Design review of a minibinder against the BrnT family toxin of Methylomusa anaerophila

Target, the BrnT family toxin: MVAYHMNFAIVDFEWDRINTNHIVQKHGVQPEEAEDIFFNGPYFRVARTEDEGAKRYFALGETSEGRLLTVIFEILRKDTIRVITAYDMPKRHQTSYKSRRR

Starting minibinder: MKELIMFVRYPDGSVRIVTPDNEDLREFFARYADRYEAKRNVDGTPSYIFYFSDEELARSLLREVAR

Co-folded model of the target and the binder:
């Protein structure tokens, strides 16, 4: 097979027992749901930096099933996302998200 | 605008590669995946999810696409 170079953005998601159990048990969010919003036109913001080493980001988005989520994540390496937490989008953010989407 | 390919590793060692609707990518990954399925994005377009049990195989395939 001839390798084929395309102009794609490649993103790794890194799930371990810690972050998976956190969002499932605490917020009832499956890893697949948190990933899904990234395919559905998410809105990104920079969150408050906890230390000088890592920035945290908010992704506000919608799953294919219509669930509105906030996903907080760090970028570990150039292309790797580690989800810190994910939960149903607070109402105050829903207004802003919907207005920017439309 | 670049299209997104997602590489997802889970705690059990399983991996998923998610691609946009692209025939070349689908043919390539479908050859090696344990199975795959389509899902609909909010805008009605399909994405394809390719399931692997071998992380190193999946990463090597992704590197081939990225070259």
């Amino acid at each position: 097979m001839v390798a084929y170079h395309m102009n794609f953005a490649i993103v790794d998601f890194e799930w371990d027992r810690i972050n998976t159990n956190h969002i499932v048990q605490k917020h009832g969010v499956q890893p697949e749901e948190a990933e899904d919003i990234f395919f559905n036109g998410p809105y990104f913001r920079v969150a408050r930096t906890e230390d000088e080493g890592a920035k945290r980001y908010f992704a506000l988005g919608e799953t294919s099933e219509g669930r509105l989520l906030t996903v907080i994540f760090e970028i570990l390496r150039k292309d790797t996302i580690r989800v810190i937490t994910a939960y149903d989008m607070p109402k105050r953010h829903q207004t802003s998200y919907k207005s920017r989407r439309r | 605008m670049k299209e997104l390919i997602m590489f997802v590793r889970y705690p059990d060692g399983s991996v998923r590669i998610v691609t946009p609707d692209n025939e070349d990518l689908r043919e390539f990954f479908a050859r090696y995946a344990d199975r795959y399925e389509a899902k609909r994005n909010v805008d009605g377009t399909p994405s394809y999810i390719f399931y692997f049990s071998d992380e190193e195989l999946a990463r090597s395939l992704l590197r081939e696409v990225a070259r």

All structures and binding effects described here were computed, and none was measured.

The first candidate carried V42L, which left predicted affinity about where it was. In a binder loop, V42 made a backbone hydrogen bond to target N40 and rested against target N40 and E62. Leucine kept these contacts and also reached target S64, but the extra reach brought no evident benefit. The starting design remained the baseline.

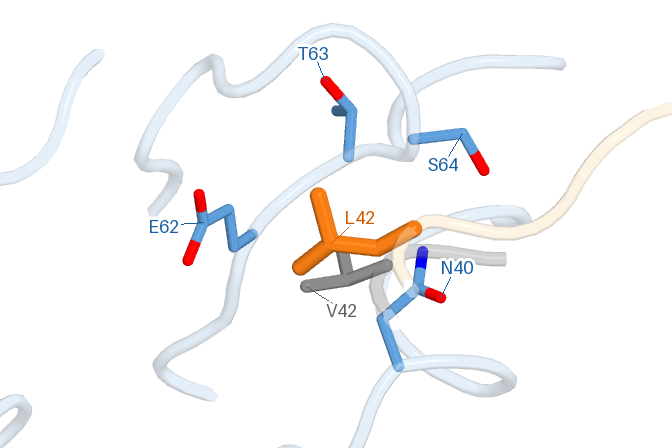
V42L beside target N40, E62, T63 and S64, with the old side chain in gray, the new one in orange and target residues in blue. Only one of the repeated predictions is pictured each time, with dashes for its possible hydrogen bonds; the text follows the consensus of the predictions, so the two can differ.

Y10F/V42I gave a predicted loss. In the baseline, Y10 on the binder's first strand lay against target W15 and hydrogen bonded to target E35. Phenylalanine lacks the hydroxyl for such a bond, while isoleucine adds bulk to the loop beside target N40. The candidate could not be placed reliably on the target, so the missing hydroxyl was a plausible cause but could not be separated from V42I.

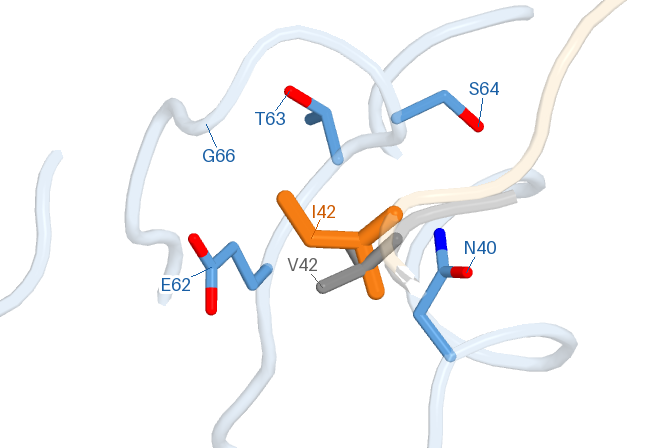
V42I with target N40, E62, T63, S64 and G66.

With E23D/V42L, predicted affinity was essentially unchanged. Binder position 23, in the first helix, had no lasting contact with the target as either acid. L42 again reached target S64, and elsewhere binder P20 lost its contact with target F8. Since V42L alone had been neutral, shortening the acid appeared to matter little. Neither substitution was kept.

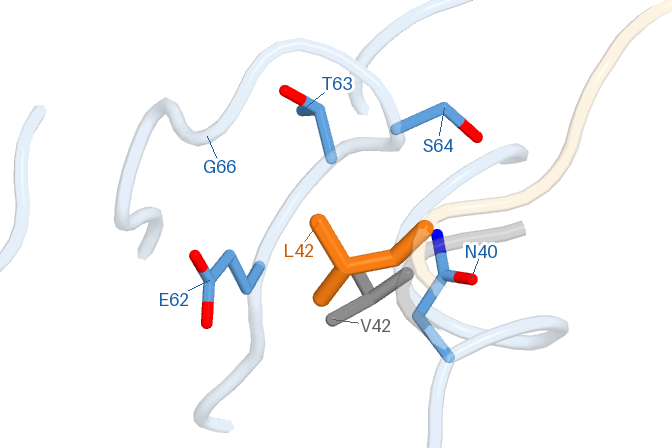
V42L among target N40, E62, T63, S64 and G66.

M1E/R9K produced a predicted gain and became the baseline. The binder's first residue made no stable target contact before or after. On the first strand, K9 preserved the backbone hydrogen bonds that R9 had made with target F13 and W15, but gave up the salt bridge to target E14. These contacts did not explain the gain, and the candidate could not show which substitution was responsible.

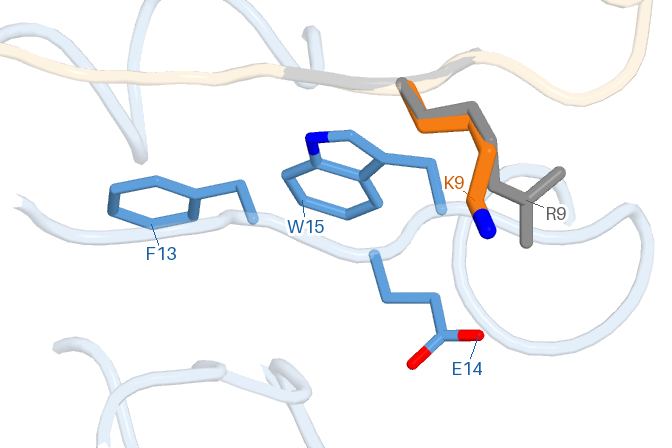
R9K alongside target F13, E14 and W15.

T19W lowered predicted affinity sharply. T19, on the binder's second strand, had no persistent contact with the target, and the tryptophan variant yielded no dependable model of the complex. No lost contact accounted for this. One possibility was that replacing a small, strand-favoring residue with a bulky ring disturbed the binder next to its V18 and P20, which met target F39 and F8 respectively.

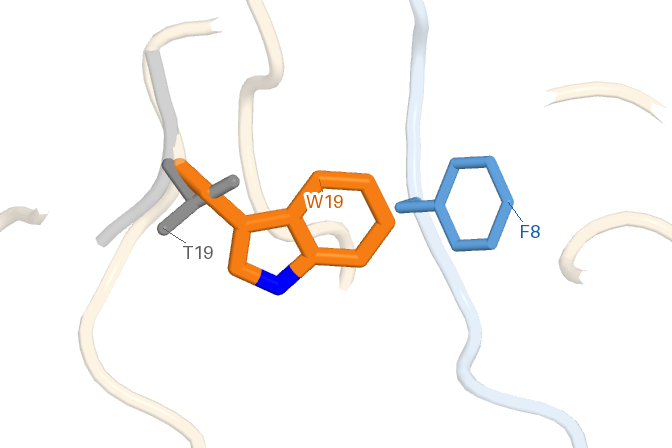
T19W shown with target F8.

The next candidate, K39N, brought a large predicted loss. K39 on the binder's third strand had formed a salt bridge with target D36, on an acidic helix. Asparagine is shorter and uncharged, so it could not supply the same pairing. Loss of the bridge was the likely cause, although the variant's position on the target was too uncertain to confirm it.

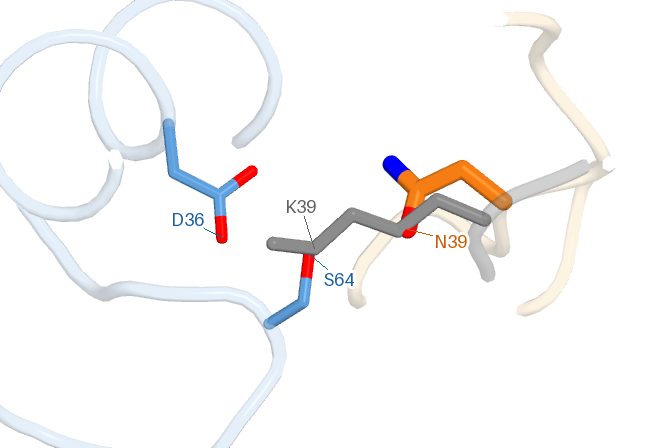
K39N, overlaid on the baseline's pose, with target D36 and S64.

K2L made no appreciable difference to predicted affinity. Near the binder's N terminus, lysine and leucine both lay along target N7, F8 and A9. This suggested that the contact relied on the backbone or the hydrocarbon part of the side chain, with little need for a positive charge. The baseline kept K2.

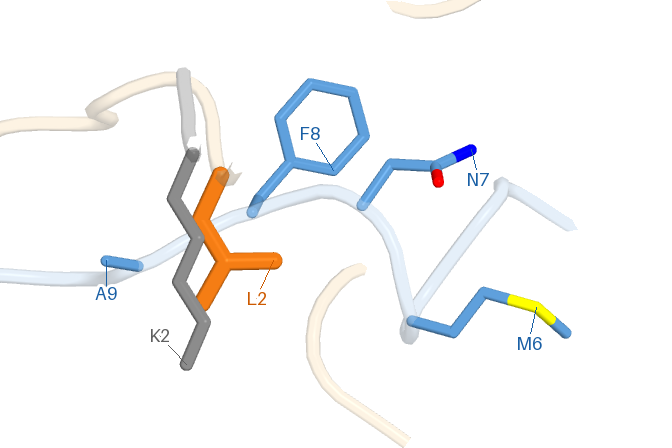
K2L next to target M6, N7, F8 and A9.

Predicted affinity was much lower for L4M/V8H. Both positions lay on the binder's first strand. M4 retained leucine's contacts with the hydrophobic patch of target V11, F38 and F39. V8 had touched target F13 and E35, whereas H8 left F13, met target E32 and hydrogen bonded to E35. Binder I5 picked up target I10, but binder K9 lost its backbone bonds to target F13 and W15, and binder Y10 came away from W15. The larger, polar histidine may have pried that end of the strand loose, though its effect was not isolated from L4M.

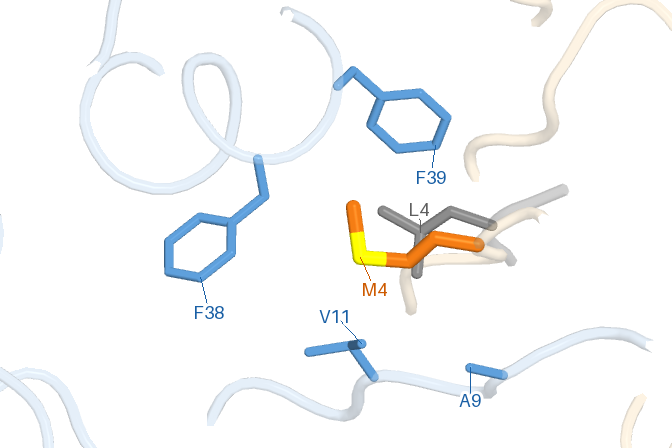
L4M with target A9, V11, F38 and F39.

K2Y/R59E also resulted in a large predicted loss. Binder Y2 still touched target N7 and A9 but no longer F8. In the binder's second helix, R59 had formed a salt bridge with target D12, while E59 made no regular target contact. A salt bridge between binder R16 and target E32 disappeared too. Placing an acid near D12 could have caused repulsion, but the tyrosine may have contributed as well.

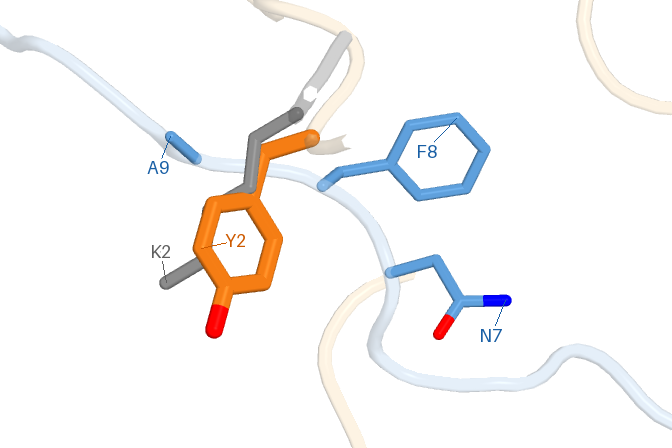
K2Y beside target N7, F8 and A9.

S47R delivered a large predicted gain. On the binder's fourth strand, the short serine had only grazed target F39. Arginine lay against that ring, formed a salt bridge with target D36 and hydrogen bonded to target S64. It probably suited the site because its long stem could cover an aromatic surface while its charged tip reached the polar groups alongside. The substitution joined M1E/R9K in the baseline.

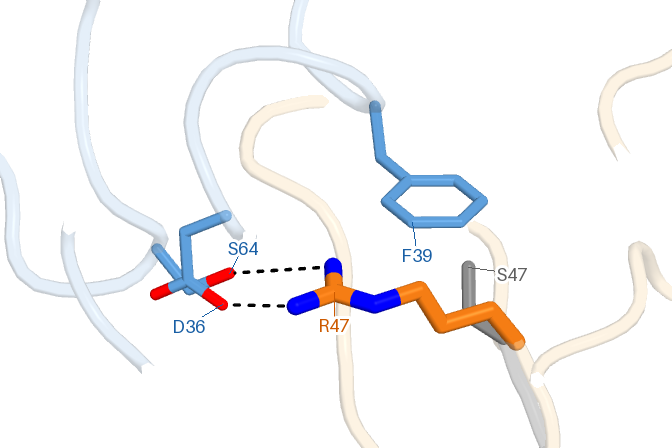
S47R with target D36, F39 and S64.

P11V was neutral for predicted affinity. In the loop after the binder's first strand, proline had contacted target W15, D16 and R17. Valine kept D16 and R17 but lost W15, while neighboring binder Y10 settled against target E35. These small shifts may have offset each other, and the proline ring did not appear essential. P11 stayed in the baseline.

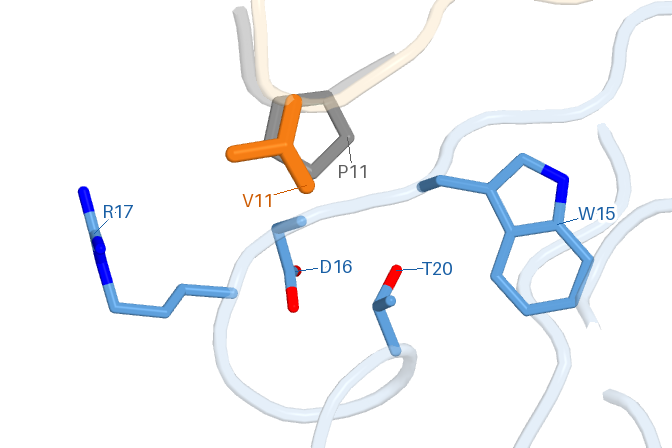
P11V near target W15, D16, R17 and T20.

For P11Y/K39T, predicted affinity fell far below the baseline. Binder Y11 touched target D16 and R17 and made a backbone hydrogen bond with target W15, and binder L25 and V65 gained contact with target Y4. Binder T39, however, lost the salt bridge to target D36. The earlier K39N result made that the likelier cause and suggested that binder R47 could not stand in for K39, although a cost from the tyrosine could not be excluded.

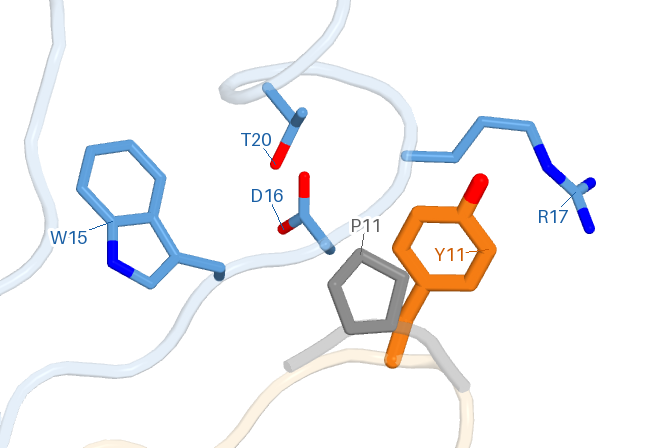
P11Y near target W15, D16, R17 and T20.

N22I yielded neither a predicted gain nor a loss. The asparagine, in a binder loop, had only brushed target F8, and isoleucine made fuller contact with the ring. Binder residues including I5, P20 and L25 already surrounded F8, which may explain why more hydrophobic surface added little. The substitution was not carried forward.

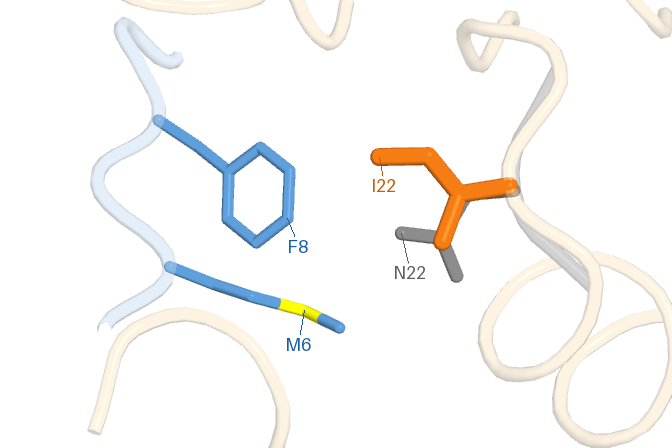
N22I shown with target M6 and F8.

Predicted affinity held steady with R40T. This residue on the binder's third strand hydrogen bonded to target S64 through its backbone, and threonine did the same. Arginine's length and charge therefore seemed dispensable here, in contrast to the lysine next door at binder position 39. The baseline retained R40.

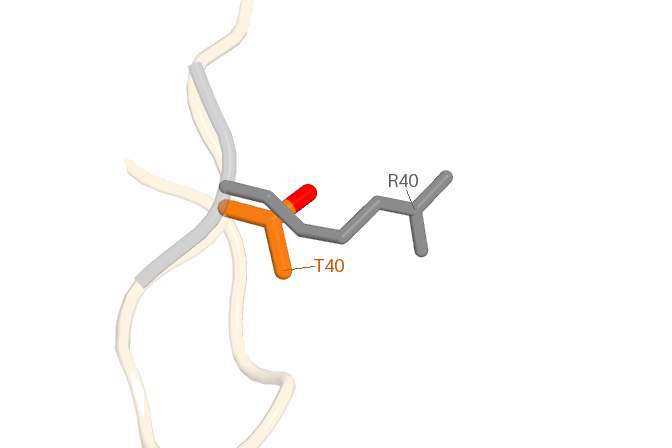
R40T on the binder, with no target residue near enough to be drawn.

K9R, a return to the starting residue, left predicted affinity about level. Binder R9 kept the backbone bonds to target F13 and W15, lay against target E14 and restored the salt bridge to it. That bridge apparently counted for little, as is common for charge pairs exposed to water. The result hinted that M1E had mattered in the earlier predicted gain, but S47R had since changed the background. K9 was kept.

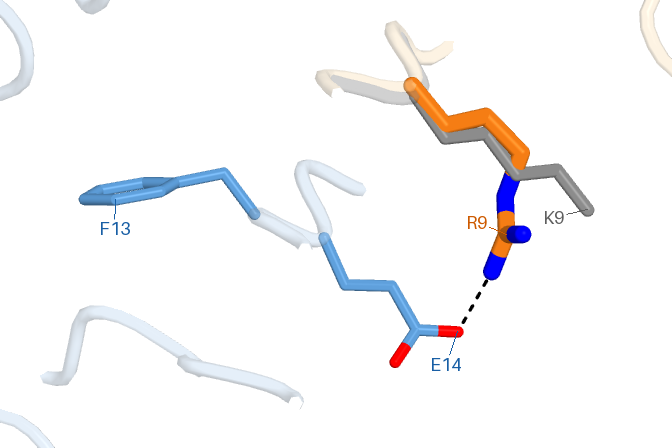
K9R alongside target F13 and E14.

R40K had no clear effect on predicted affinity and was not adopted. Lysine preserved the backbone hydrogen bond to target S64, just as threonine had. With arginine, lysine and threonine behaving alike, binder position 40 appeared to contribute through its main chain.

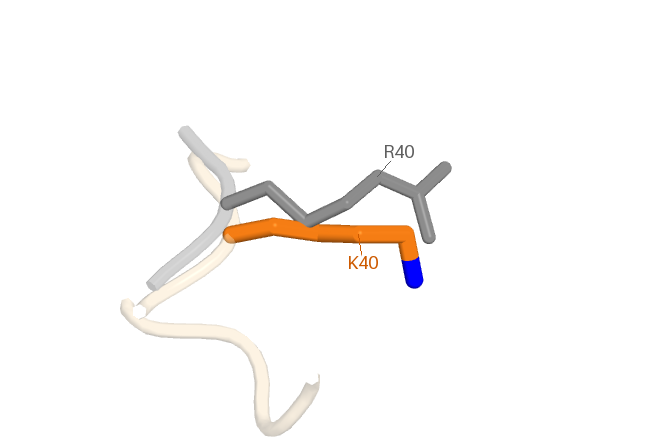
R40K on the binder, with no target residue within drawing range.

The R59K candidate roughly matched the baseline in predicted affinity. Lysine in the binder's second helix did not maintain arginine's salt bridge to target D12, so the bridge itself seemed unnecessary. Its removal alone was thus unlikely to explain K2Y/R59E, where charge reversal, the tyrosine or both remained possible causes. R59 stayed in place.

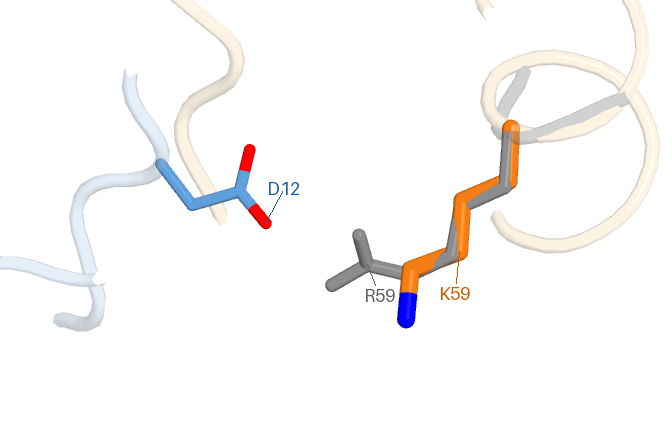
R59K shown with target D12.

V42H led to a predicted loss. In this baseline, binder V42 touched target N40, E62 and S64. Histidine kept the backbone bond to N40, added another hydrogen bond to it and stayed against N40 and E62, but lost S64. Given that leucine had been tolerated, the site may prefer an aliphatic side chain to a rigid polar ring, even one that offers a hydrogen bond.

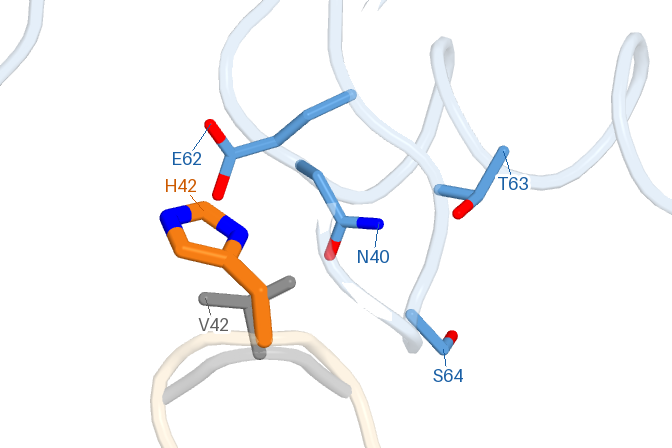
V42H beside target N40, E62, T63 and S64.

K9I/V18W caused a steep drop in predicted affinity. Binder K9 had paired through its backbone with target F13 and W15, and V18 on the binder's second strand had rested against target F39. No trustworthy bound arrangement emerged for the candidate. Isoleucine can make the same backbone bonds, so crowding by tryptophan near F39 was a reasonable guess, but removing a positive charge near target E14 could also have counted.

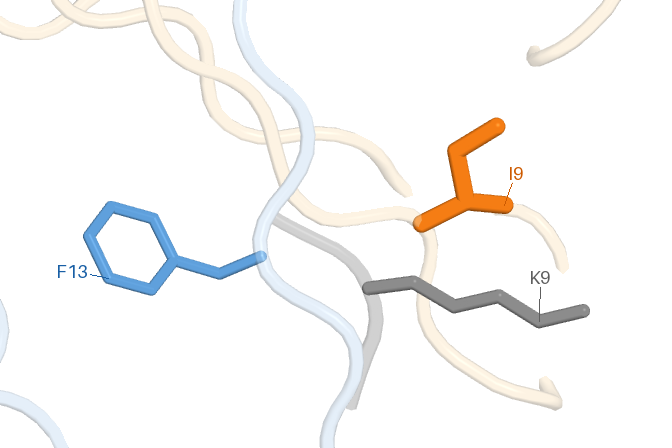
K9I shown with target F13.

The best design overall was M1E/R9K/S47R, with a confidently modelled interface and much higher predicted affinity than the start. Its sequence was: EKELIMFVKYPDGSVRIVTPDNEDLREFFARYADRYEAKRNVDGTPRYIFYFSDEELARSLLREVAR

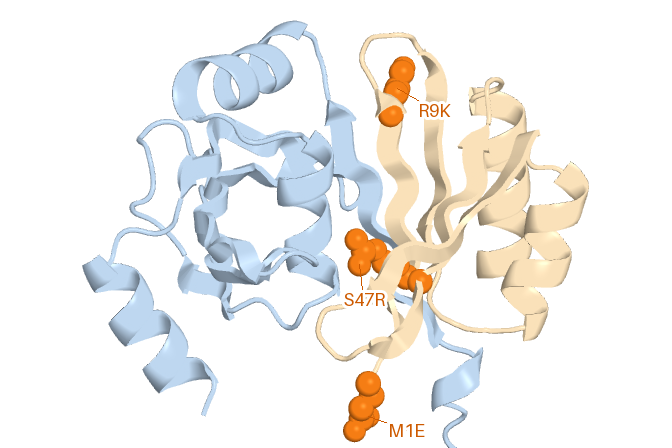
The whole final complex, with the target in pale blue, the binder in pale orange and the M1E/R9K/S47R side chains as orange spheres.

The predictions favored a binder whose first strand paired with the target's strand, with backbone hydrogen bonds from binder positions 3, 5, 7 and 9 to target A9, V11, F13 and W15. Moderately sized hydrophobic side chains at binder L4, M6, V8 and V18 covered target V11, F13, F38 and F39, while binder Y10 offered a ring to target W15 and a hydrogen bond to target E35. The clearest side-chain preference was for long, positive residues near target D36: lysine at binder position 39 and arginine at 47, the latter also reaching target F39 and S64.

Binder positions 2, 9, 11, 22, 23, 40, 42 and 59 each accepted at least one alternative, and extra contacts at these sites brought no predicted gain. The predictions argued against neutralizing binder K39, placing tryptophan at 19 or putting histidine at 42. On the weaker evidence of paired substitutions, they also discouraged a polar ring at binder position 8, removal of the hydroxyl at 10, a bulky residue at 18 and an acid at 59.